Student: The target is the bacterial protein Ycf54: MATYYYALASQKFLLEEEPFEEVLKERRRDYAEKNKEIDFWQVIQPAFLNAPALAEAKAKAPEKNVAIISTNKSFIVWVKLRLEYVLTGEFEAPSSAIPDPLASLG

The starting nanobody is: QGQLVESGGGLVQPGGSLRLSCADAGDTFSERARAWYRQAPGKERELVARINKAGFTRYADFVKGRFTISRDNAKSTLYLQMNSLKPEDTAMYYCARRAGLFSGDKYWGQGTRVTVSA

Co-folded model of the target and the binder:
């Protein structure tokens, strides 16, 4: 069990208006150069929002959503500053409500 | 909730410069004007530039380094410095503010007209 931090956005914002994929690509390259295990992911329609504990976040979320998820809290704090228009939070996984922290519904 | 008031438009020759201002009386930290859009006759409104509260900027491809967005928080004013103006930059220019976290840009002023012609 670990704590996962997230930055939740609309798909339009994150995938179309702010081309954040280049930032993630550069970060993956930096991790590879430093022999670090990847601890951040982008998940379309993340399943964790369906957990009862995330009901408030799900209620605020747009229908077409996407999350940046990481076990590194400082990275998600930086993502909030860089993007601004995201909802941040955290959850514990794996659990019965969230068996896979990275599961996608789409 | 404050009004958005654009100013600084006018008639200028190609190659000229203008500085647009957007007075934003909004007092909420997360809902200040942070984007410039433009609309030419018969065309859809399009993003020109955006700046977030941390200072990260984004520019439309057609800007090609000619415009600079900035914000003076002490004066609650958003700026667009436009250099090397071209006839195709002729449009109404609007500043914009979001309604909420996921709403997109939703509130607009009345606009300021920029005309670039010989």
């Amino acid at each position: 069990m670990a704590t996962y931090y997230y930055a939740l956005a609309s798909q339009k914002f994150l995938l179309e208006e702010e081309p954040f994929e280049e930032v993630l690509k550069e970060r993956r390259r930096d991790y590879a150069e430093k022999n670090k295990e990847i601890d951040f992911w982008q998940v379309i329609q993340p399943a964790f929002l369906n957990a009862p504990a995330l009901a408030e976040a799900k209620a605020k979320a747009p229908e077409k959503n996407v999350a940046i998820i990481s076990t590194n809290k400082s990275f998600i704090v930086w993502v909030k500053l860089r993007l601004e228009y995201v909802l941040t939070g955290e959850f514990e996984a794996p659990s019965s409500a969230i068996p896979d922290p990275l599961a996608s519904l789409g | 909730q404050g009004q958005l008031v654009e100013s600084g438009g006018g008639l200028v020759q190609p190659g000229g410069s203008l500085r647009l201002s957007c007075a934003d009386a909004g007092d909420t930290f997360s809902e200040r004007a942070r984007a410039w859009y433009r609309q030419a006759p018969g065309k859809e409104r399009e993003l020109v530039a955006r700046i977030n509260k941390a200072g990260f900027t984004r520019y439309a491809d057609f800007v090609k380094g000619r415009f600079t967005i900035s914000r003076d928080n002490a004066k609650s004013t958003l700026y667009l410095q436009m250099n090397s103006l071209k006839p195709e930059d002729t449009a109404m220019y609007y500043c914009a503010r979001r309604a909420g976290l996921f709403s997109g840009d939703k509130y607009w002023g009345q606009g300021t007209r920029v005309t670039v012609s010989a």

Tutor: All structures and effects on binding here are computed, not measured, and rest on how a structure prediction model judges the interface.

Student: Numbering each chain sequentially, what does Ala33→Gly/Lys53→Tyr do to the binder?

Tutor: Ala33 in CDR1 has no stable contact, while Lys53 in CDR2 rests against target Glu84 and hydrogen-bonds to it through its own backbone. The mutant is predicted to strengthen binding and becomes the running best. Tyr53 keeps those contacts, lies against target Leu81 and bonds to the Lys80 backbone; Gly33 adds a backbone bond to Glu84. The ring probably covers nonpolar surface and glycine may allow a closer approach, but their contributions cannot be separated.

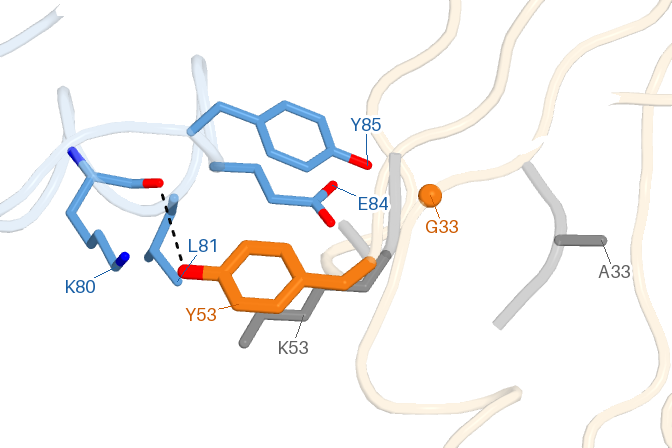
Ala33→Gly/Lys53→Tyr near target Lys80, Leu81, Glu84 and Tyr85, with old side chains gray, new ones orange and target residues blue. Throughout, dashed lines are the polar contacts of just the one model drawn; some don't hold up in repeat predictions, and the text doesn't count them.

Student: What about Arg50→Ala/Asn52→Gln/Tyr53→Lys/Phe56→Trp, all in CDR2?

Tutor: Arg50 bonds to the target's Glu17 backbone and forms a salt bridge with Glu18. Asn52 bonds to the backbone of target Leu81 and Arg82 and touches Glu84, Tyr53 holds Lys80, Leu81 and Glu84, and Phe56 covers Leu81 and Arg82. Predicted binding weakens greatly. No reliable pose emerges, perhaps because so many contacts are disturbed together.

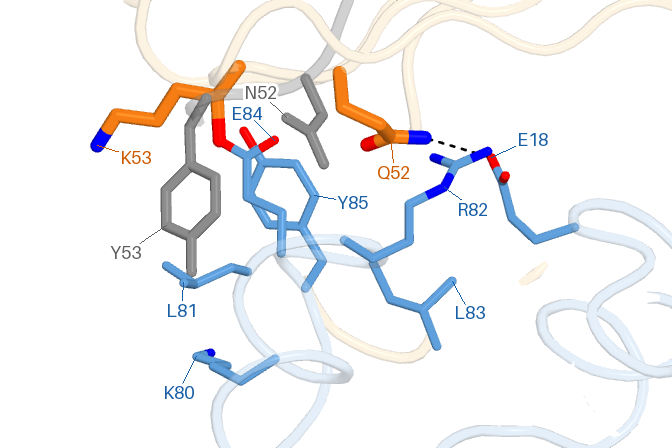
Asn52→Gln/Tyr53→Lys beside target Glu18 and Lys80 through Tyr85.

Student: And Asn52→Phe/Ala54→Lys?

Tutor: Asn52 bonds to the target backbone, and Ala54 sits against target Leu81. This is predicted to be very harmful. The model cannot place the binder confidently; plausibly, phenylalanine cannot replace the amide's hydrogen bonds and lysine suits the leucine poorly.

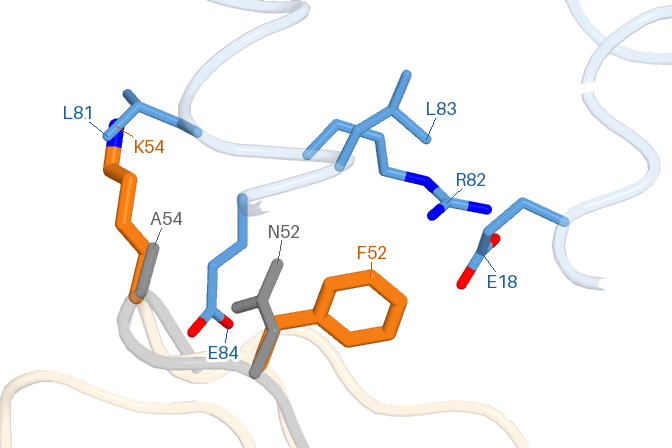
Asn52→Phe/Ala54→Lys laid onto the earlier pose, near target Leu81 through Glu84.

Student: How does Arg32→His/Tyr53→Arg fare?

Tutor: Arg32 only grazes target Glu84, whereas Tyr53 engages Lys80, Leu81 and Glu84. The pair is predicted to weaken binding sharply. His32 stays peripheral and Arg53 keeps only Glu84, although binder Phe102 gains target Ala61. Losing the tyrosine's contacts is the likely cost.

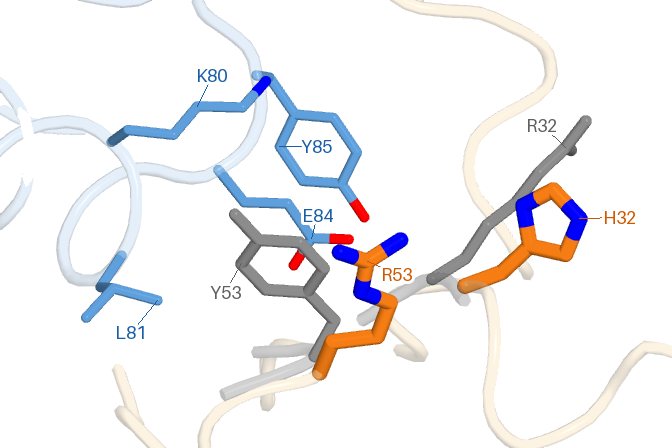
Arg32→His/Tyr53→Arg with target Lys80, Leu81, Glu84 and Tyr85.

Student: And with lysine, as Arg32→His/Tyr53→Lys?

Tutor: The same marginal Arg32 and well-connected Tyr53 are replaced. This is predicted to be harmful, though less so than the arginine version. Lys53 holds only target Glu84, and binder Ala54 loses Leu81. New contacts from binder Arg98 to target Phe13 and from Phe102 to Ala61 apparently cannot make up for the ring.

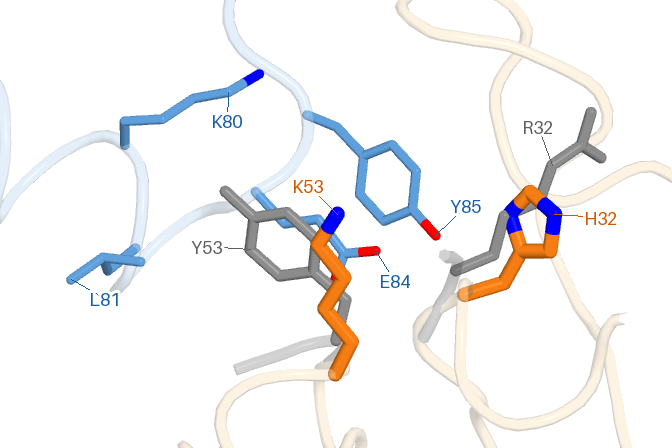
Arg32→His/Tyr53→Lys with target Lys80, Leu81, Glu84 and Tyr85.

Student: What happens with Arg32→His/Arg98→Ile/Leu101→Gln/Ser103→Gly?

Tutor: Arg32 grazes target Glu84. In CDR3, Arg98 pairs with target Glu17 and leans on Tyr85, Leu101 lies along Tyr85, Val86 and Leu87, and Ser103 has no steady partner. The mutant is predicted to strengthen binding, and all four replacements enter the running best. Ile98 rests on target Tyr85 and adds a backbone bond to it, while Gln101 bonds to the Val86 backbone and still touches Leu87. His32 and Gly103 make only glancing contacts, and binder Phe102 gains Ala61. Hydrogen bonding along this target loop may outweigh the lost salt bridge, though no replacement is tested alone.

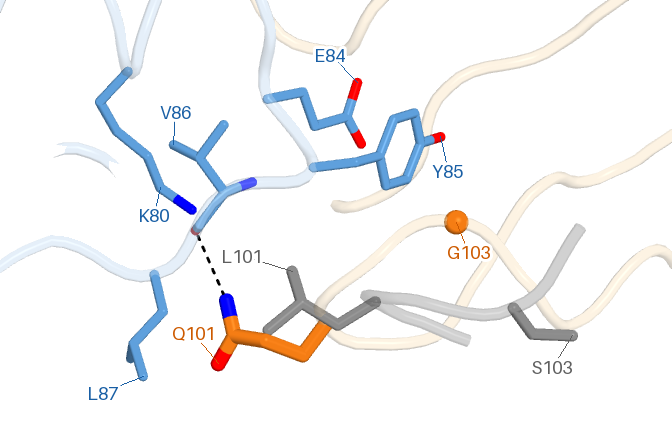
Leu101→Gln/Ser103→Gly beside target Lys80 and Glu84 through Leu87.

Student: What of Asn52→Thr/Tyr53→Ser/Ile98→Met/Gln101→Phe?

Tutor: Asn52, Tyr53 and Gln101 all bond to the target backbone, and Ile98 holds target Tyr85. Binding is predicted to be much weaker. Met98 behaves like isoleucine, but Thr52 and Ser53 reach only target Glu84, and Phe101 meets Lys60 and Leu87 without a hydrogen bond. The missing bonds to the backbone probably matter.

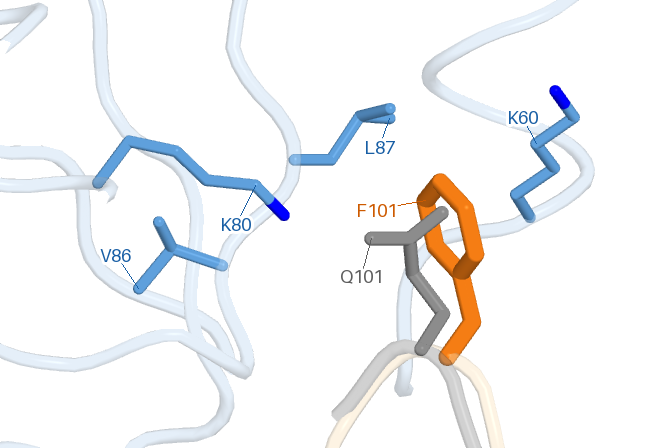
Gln101→Phe among target Lys60, Lys80, Val86 and Leu87.

Student: And Tyr53→Arg/Gln101→Glu?

Tutor: These residues bond to the backbone of target Lys80 and Val86, respectively. Replacing them is predicted to do considerable harm. Both bonds vanish, as do those from binder Gly33 to Glu84 and Arg50 to Glu17. Glu101 still touches target Val86 and Leu87, but a carboxylate cannot donate a hydrogen bond as an amide can, which may explain part of the loss.

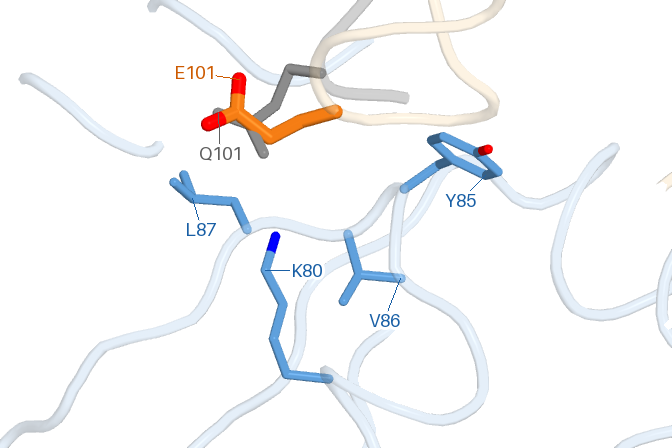
Gln101→Glu near target Lys80, Tyr85, Val86 and Leu87.

Student: Suppose the mutant is Tyr53→Arg/Arg58→Tyr/Ala99→Glu/Gln101→Glu?

Tutor: Besides those same two backbone partners, it replaces Arg58, which skims target Glu17 through Pro19, and Ala99, which skims Tyr85. It is predicted to weaken binding greatly. Arg53 forms a salt bridge with target Glu84, Tyr58 settles on Glu17 through Pro19, and backbone bonding to Tyr85 shifts from binder Ile98 to Phe102 and Gly103. These gains seem not to repay the lost bonds to Lys80 and Val86.

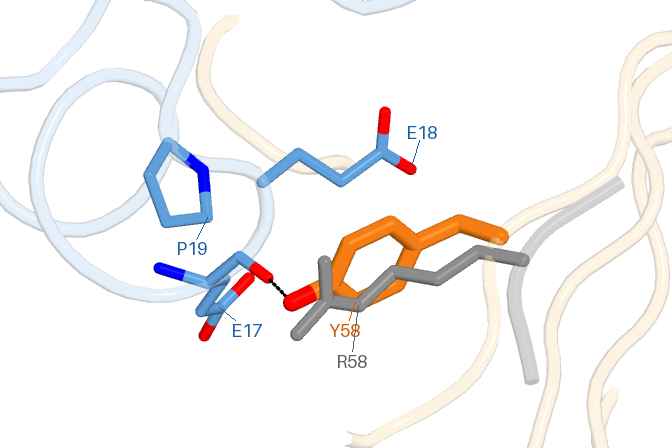
Arg58→Tyr beside target Glu17, Glu18 and Pro19.

Student: How about Arg34→Met/Asn52→Thr/Ile98→Met/Gln101→Phe?

Tutor: Arg34 has no stable contact in the running best, Ile98 holds target Tyr85, and Asn52 and Gln101 bond to the target backbone. The predicted effect is very harmful. There is no trustworthy pose to inspect, but removing both amides is a plausible cause, even with Tyr53 retained.

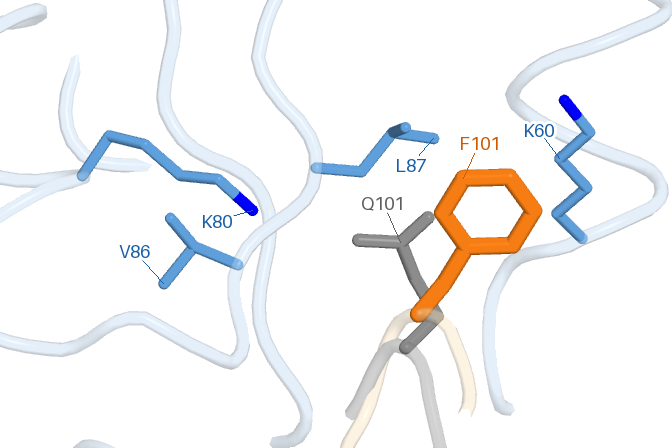
Gln101→Phe with target Lys60, Lys80, Val86 and Leu87.

Student: What does Phe56→His/Gln101→Thr do?

Tutor: Phe56 covers target Leu81 and Arg82, and Gln101 holds Val86 and Leu87. Modelled binding weakens markedly. His56 finds no steady partner, Thr101 keeps only Leu87, and binder Gly33 loses its bonds, although new ones appear elsewhere, including a salt bridge from binder Lys106 to target Glu17. Histidine may be too polar for its patch, and threonine too short to reach the backbone.

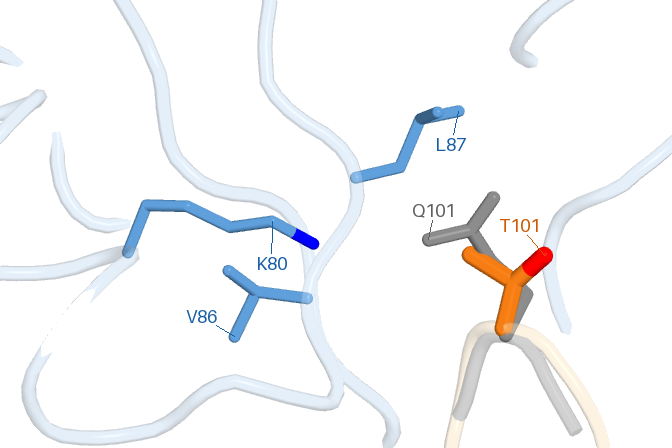
Gln101→Thr near target Lys80, Val86 and Leu87.

Student: And His32→Leu/Phe56→Gln/Gln101→Val/Phe102→Asp?

Tutor: His32 brushes target Glu84 and Tyr85, Phe56 and Gln101 have the contacts just described, and Phe102 nestles among target Leu8, Ala9, Lys60, Ala61, Pro62 and Leu87. This mutant is predicted to weaken binding severely. Its placement is uncertain. Aspartate in that largely nonpolar site is likely costly, but the other replacements may share the blame.

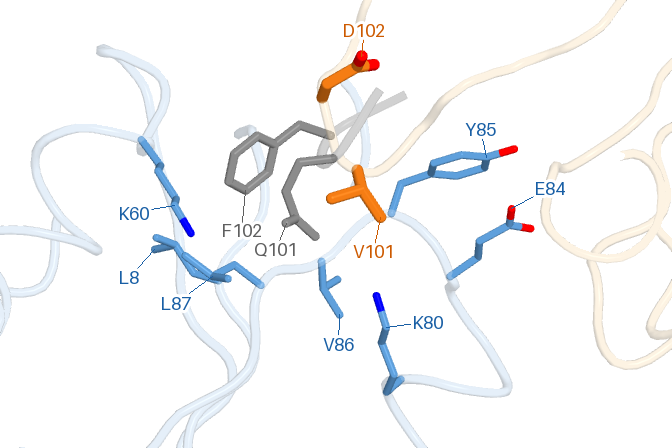
Gln101→Val/Phe102→Asp laid onto the earlier pose, near target Leu8, Lys60 and Glu84 through Leu87.

Student: What comes of Arg50→Lys/Lys106→Tyr?

Tutor: Arg50 bonds to the target's Glu17 backbone and pairs with Glu18; Lys106 in CDR3 has no lasting contact. The replacements are predicted to be helpful, giving a new running best. Lys50 keeps only the salt bridge, and Tyr106 just brushes target Glu17. These contacts do not explain the gain.

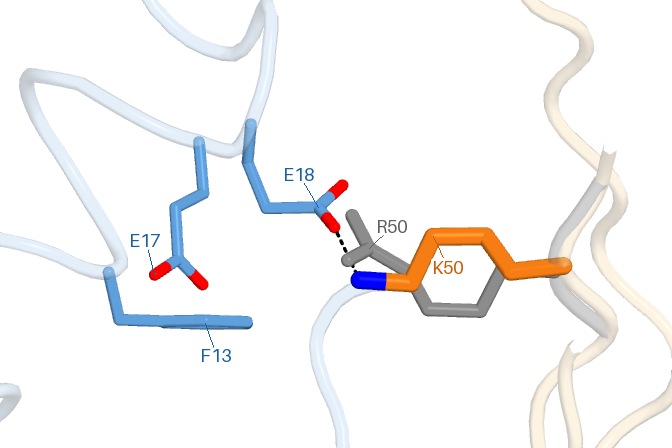
Arg50→Lys beside target Phe13, Glu17 and Glu18.

Student: How does Phe56→Met/Gly100→Asn compare?

Tutor: Phe56 lies on target Leu81 and Arg82, while Gly100 hardly reaches Tyr85. Much weaker binding is predicted, with no dependable pose. Flexible methionine may be a poor substitute for a flat ring, or CDR3 may need glycine's backbone freedom.

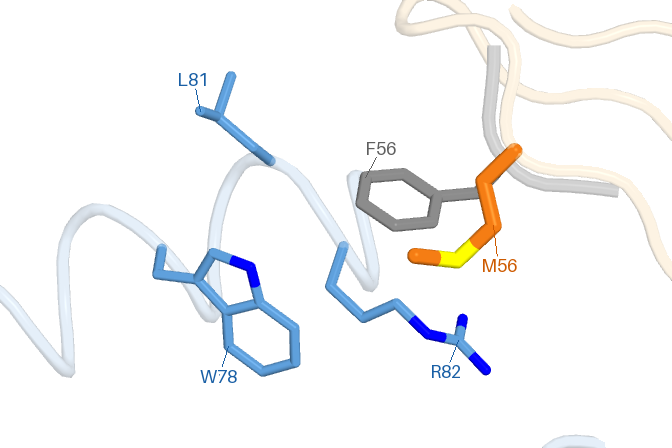
Phe56→Met laid onto the earlier pose, near target Trp78, Leu81 and Arg82.

Student: And two valines, Tyr53→Val/Ile98→Val?

Tutor: Tyr53 spans target Lys80, Leu81 and Glu84, and Ile98 holds Tyr85. They are predicted to be very harmful. Val53 retains only Glu84, Val98 touches Tyr85 without the backbone bond, and binder Gln101 lets go of Val86 and Leu87. The smaller side chains may both uncover Leu81 and unsettle CDR3.

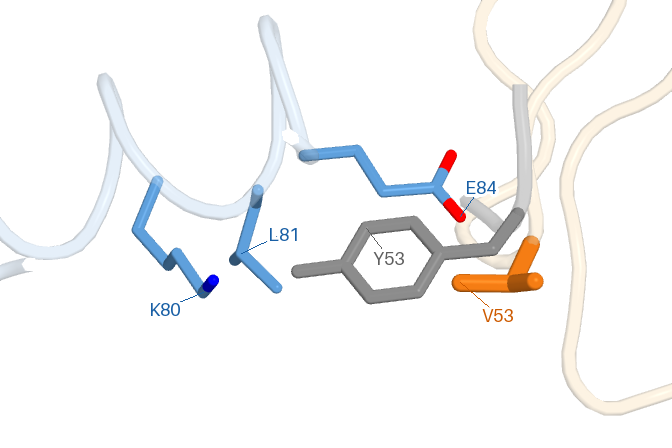
Tyr53→Val with target Lys80, Leu81 and Glu84.

Student: What about Asn52→Glu/Tyr53→Arg?

Tutor: Together, the old residues bond to the target backbone from Lys80 to Arg82. Predicted binding falls steeply, and the model settles on no clear arrangement. Glutamate probably sits badly near backbone carbonyls and target Glu84, compounding the loss of the tyrosine.

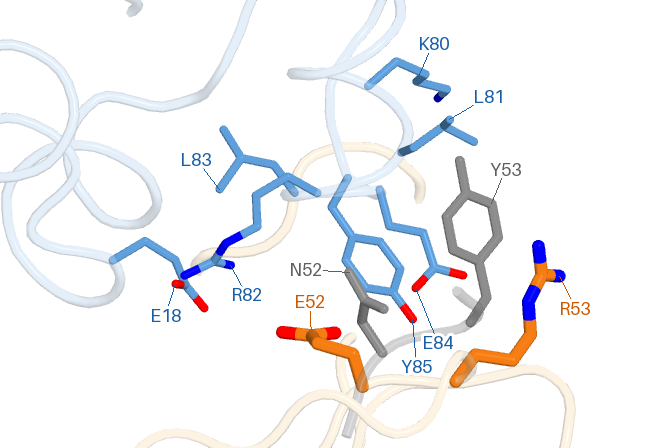
Asn52→Glu/Tyr53→Arg beside target Glu18 and Lys80 through Tyr85.

Student: And Tyr53→Ser/Gln101→Tyr?

Tutor: The old side chains reach the backbone of target Lys80 and Val86. This mutant is predicted to weaken binding substantially. Ser53 bonds only to target Glu84, Tyr101 rests on Val86 and Leu87 without bonding, and CDR3's backbone bonds to Tyr85 rearrange. Added bulk at 101 apparently cannot offset the lost ring at 53 and the missing bonds.

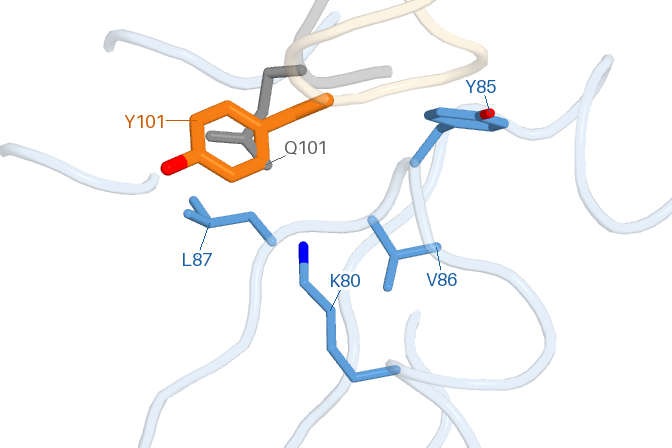
Gln101→Tyr near target Lys80, Tyr85, Val86 and Leu87.

Student: What is the effect of Gly33→Val/Arg58→Tyr?

Tutor: In the running best, the Gly33 backbone bonds to target Glu84 and Tyr85. Arg58 now bonds to the target's Glu17 backbone, pairs with Glu18 and touches Pro19. The mutant is predicted to be very harmful. Val33 keeps only Tyr85 and Tyr58 only Pro19; binder Gln101 loses its contacts, though Phe56 gains target Trp78. Valine may crowd a close approach, and tyrosine lacks the charge to pair with Glu18.

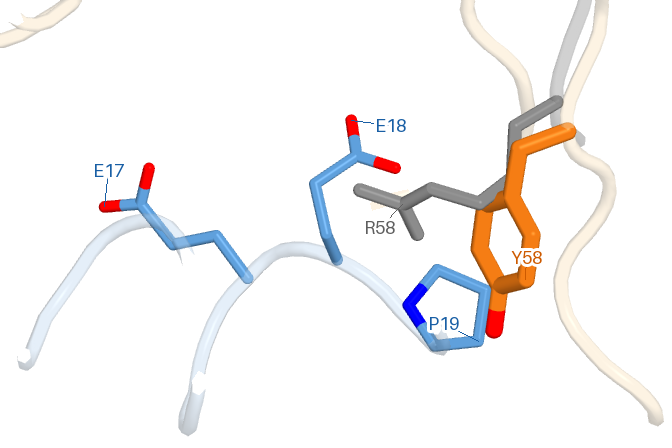
Arg58→Tyr with target Glu17, Glu18 and Pro19.

Student: Which design is best overall?

Tutor: It carries Arg32→His/Ala33→Gly/Arg50→Lys/Lys53→Tyr/Arg98→Ile/Leu101→Gln/Ser103→Gly/Lys106→Tyr, has a confidently modelled interface, and is predicted to bind far better than the start.

Its sequence is: QGQLVESGGGLVQPGGSLRLSCADAGDTFSEHGRAWYRQAPGKERELVAKINYAGFTRYADFVKGRFTISRDNAKSTLYLQMNSLKPEDTAMYYCARIAGQFGGDYYWGQGTRVTVSA

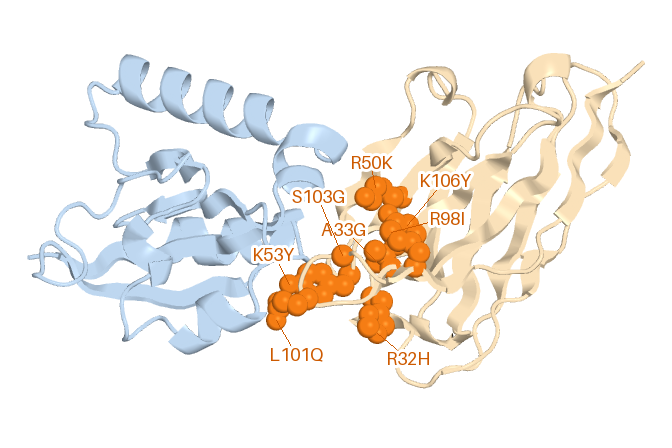
The whole final complex, with the target pale blue, the binder pale orange and side chains that differ from the start as orange spheres.

Student: So what does this target want from a binder?

Tutor: The predictions favor hydrogen bonds to the target backbone between Lys80 and Val86, with nonpolar packing around them. On the binder, that means amides at Asn52 and Gln101, and Tyr53 with both its ring and its hydroxyl. Small Ala54 and aromatic Phe56 cover target Leu81, Ile98 lies on target Tyr85, and Phe102 fills the site around target Ala9, Pro62 and Leu87. They also favor glycine at binder position 33, and positive charges at 50 and 58 facing target Glu18.

Because the replacements come in groups, each single-position preference is an inference. Still, the predictions argue against charged or small residues at 53, giving up either amide, bulk at 33, or replacing the phenylalanines at 56 and 102, even when new contacts appear elsewhere.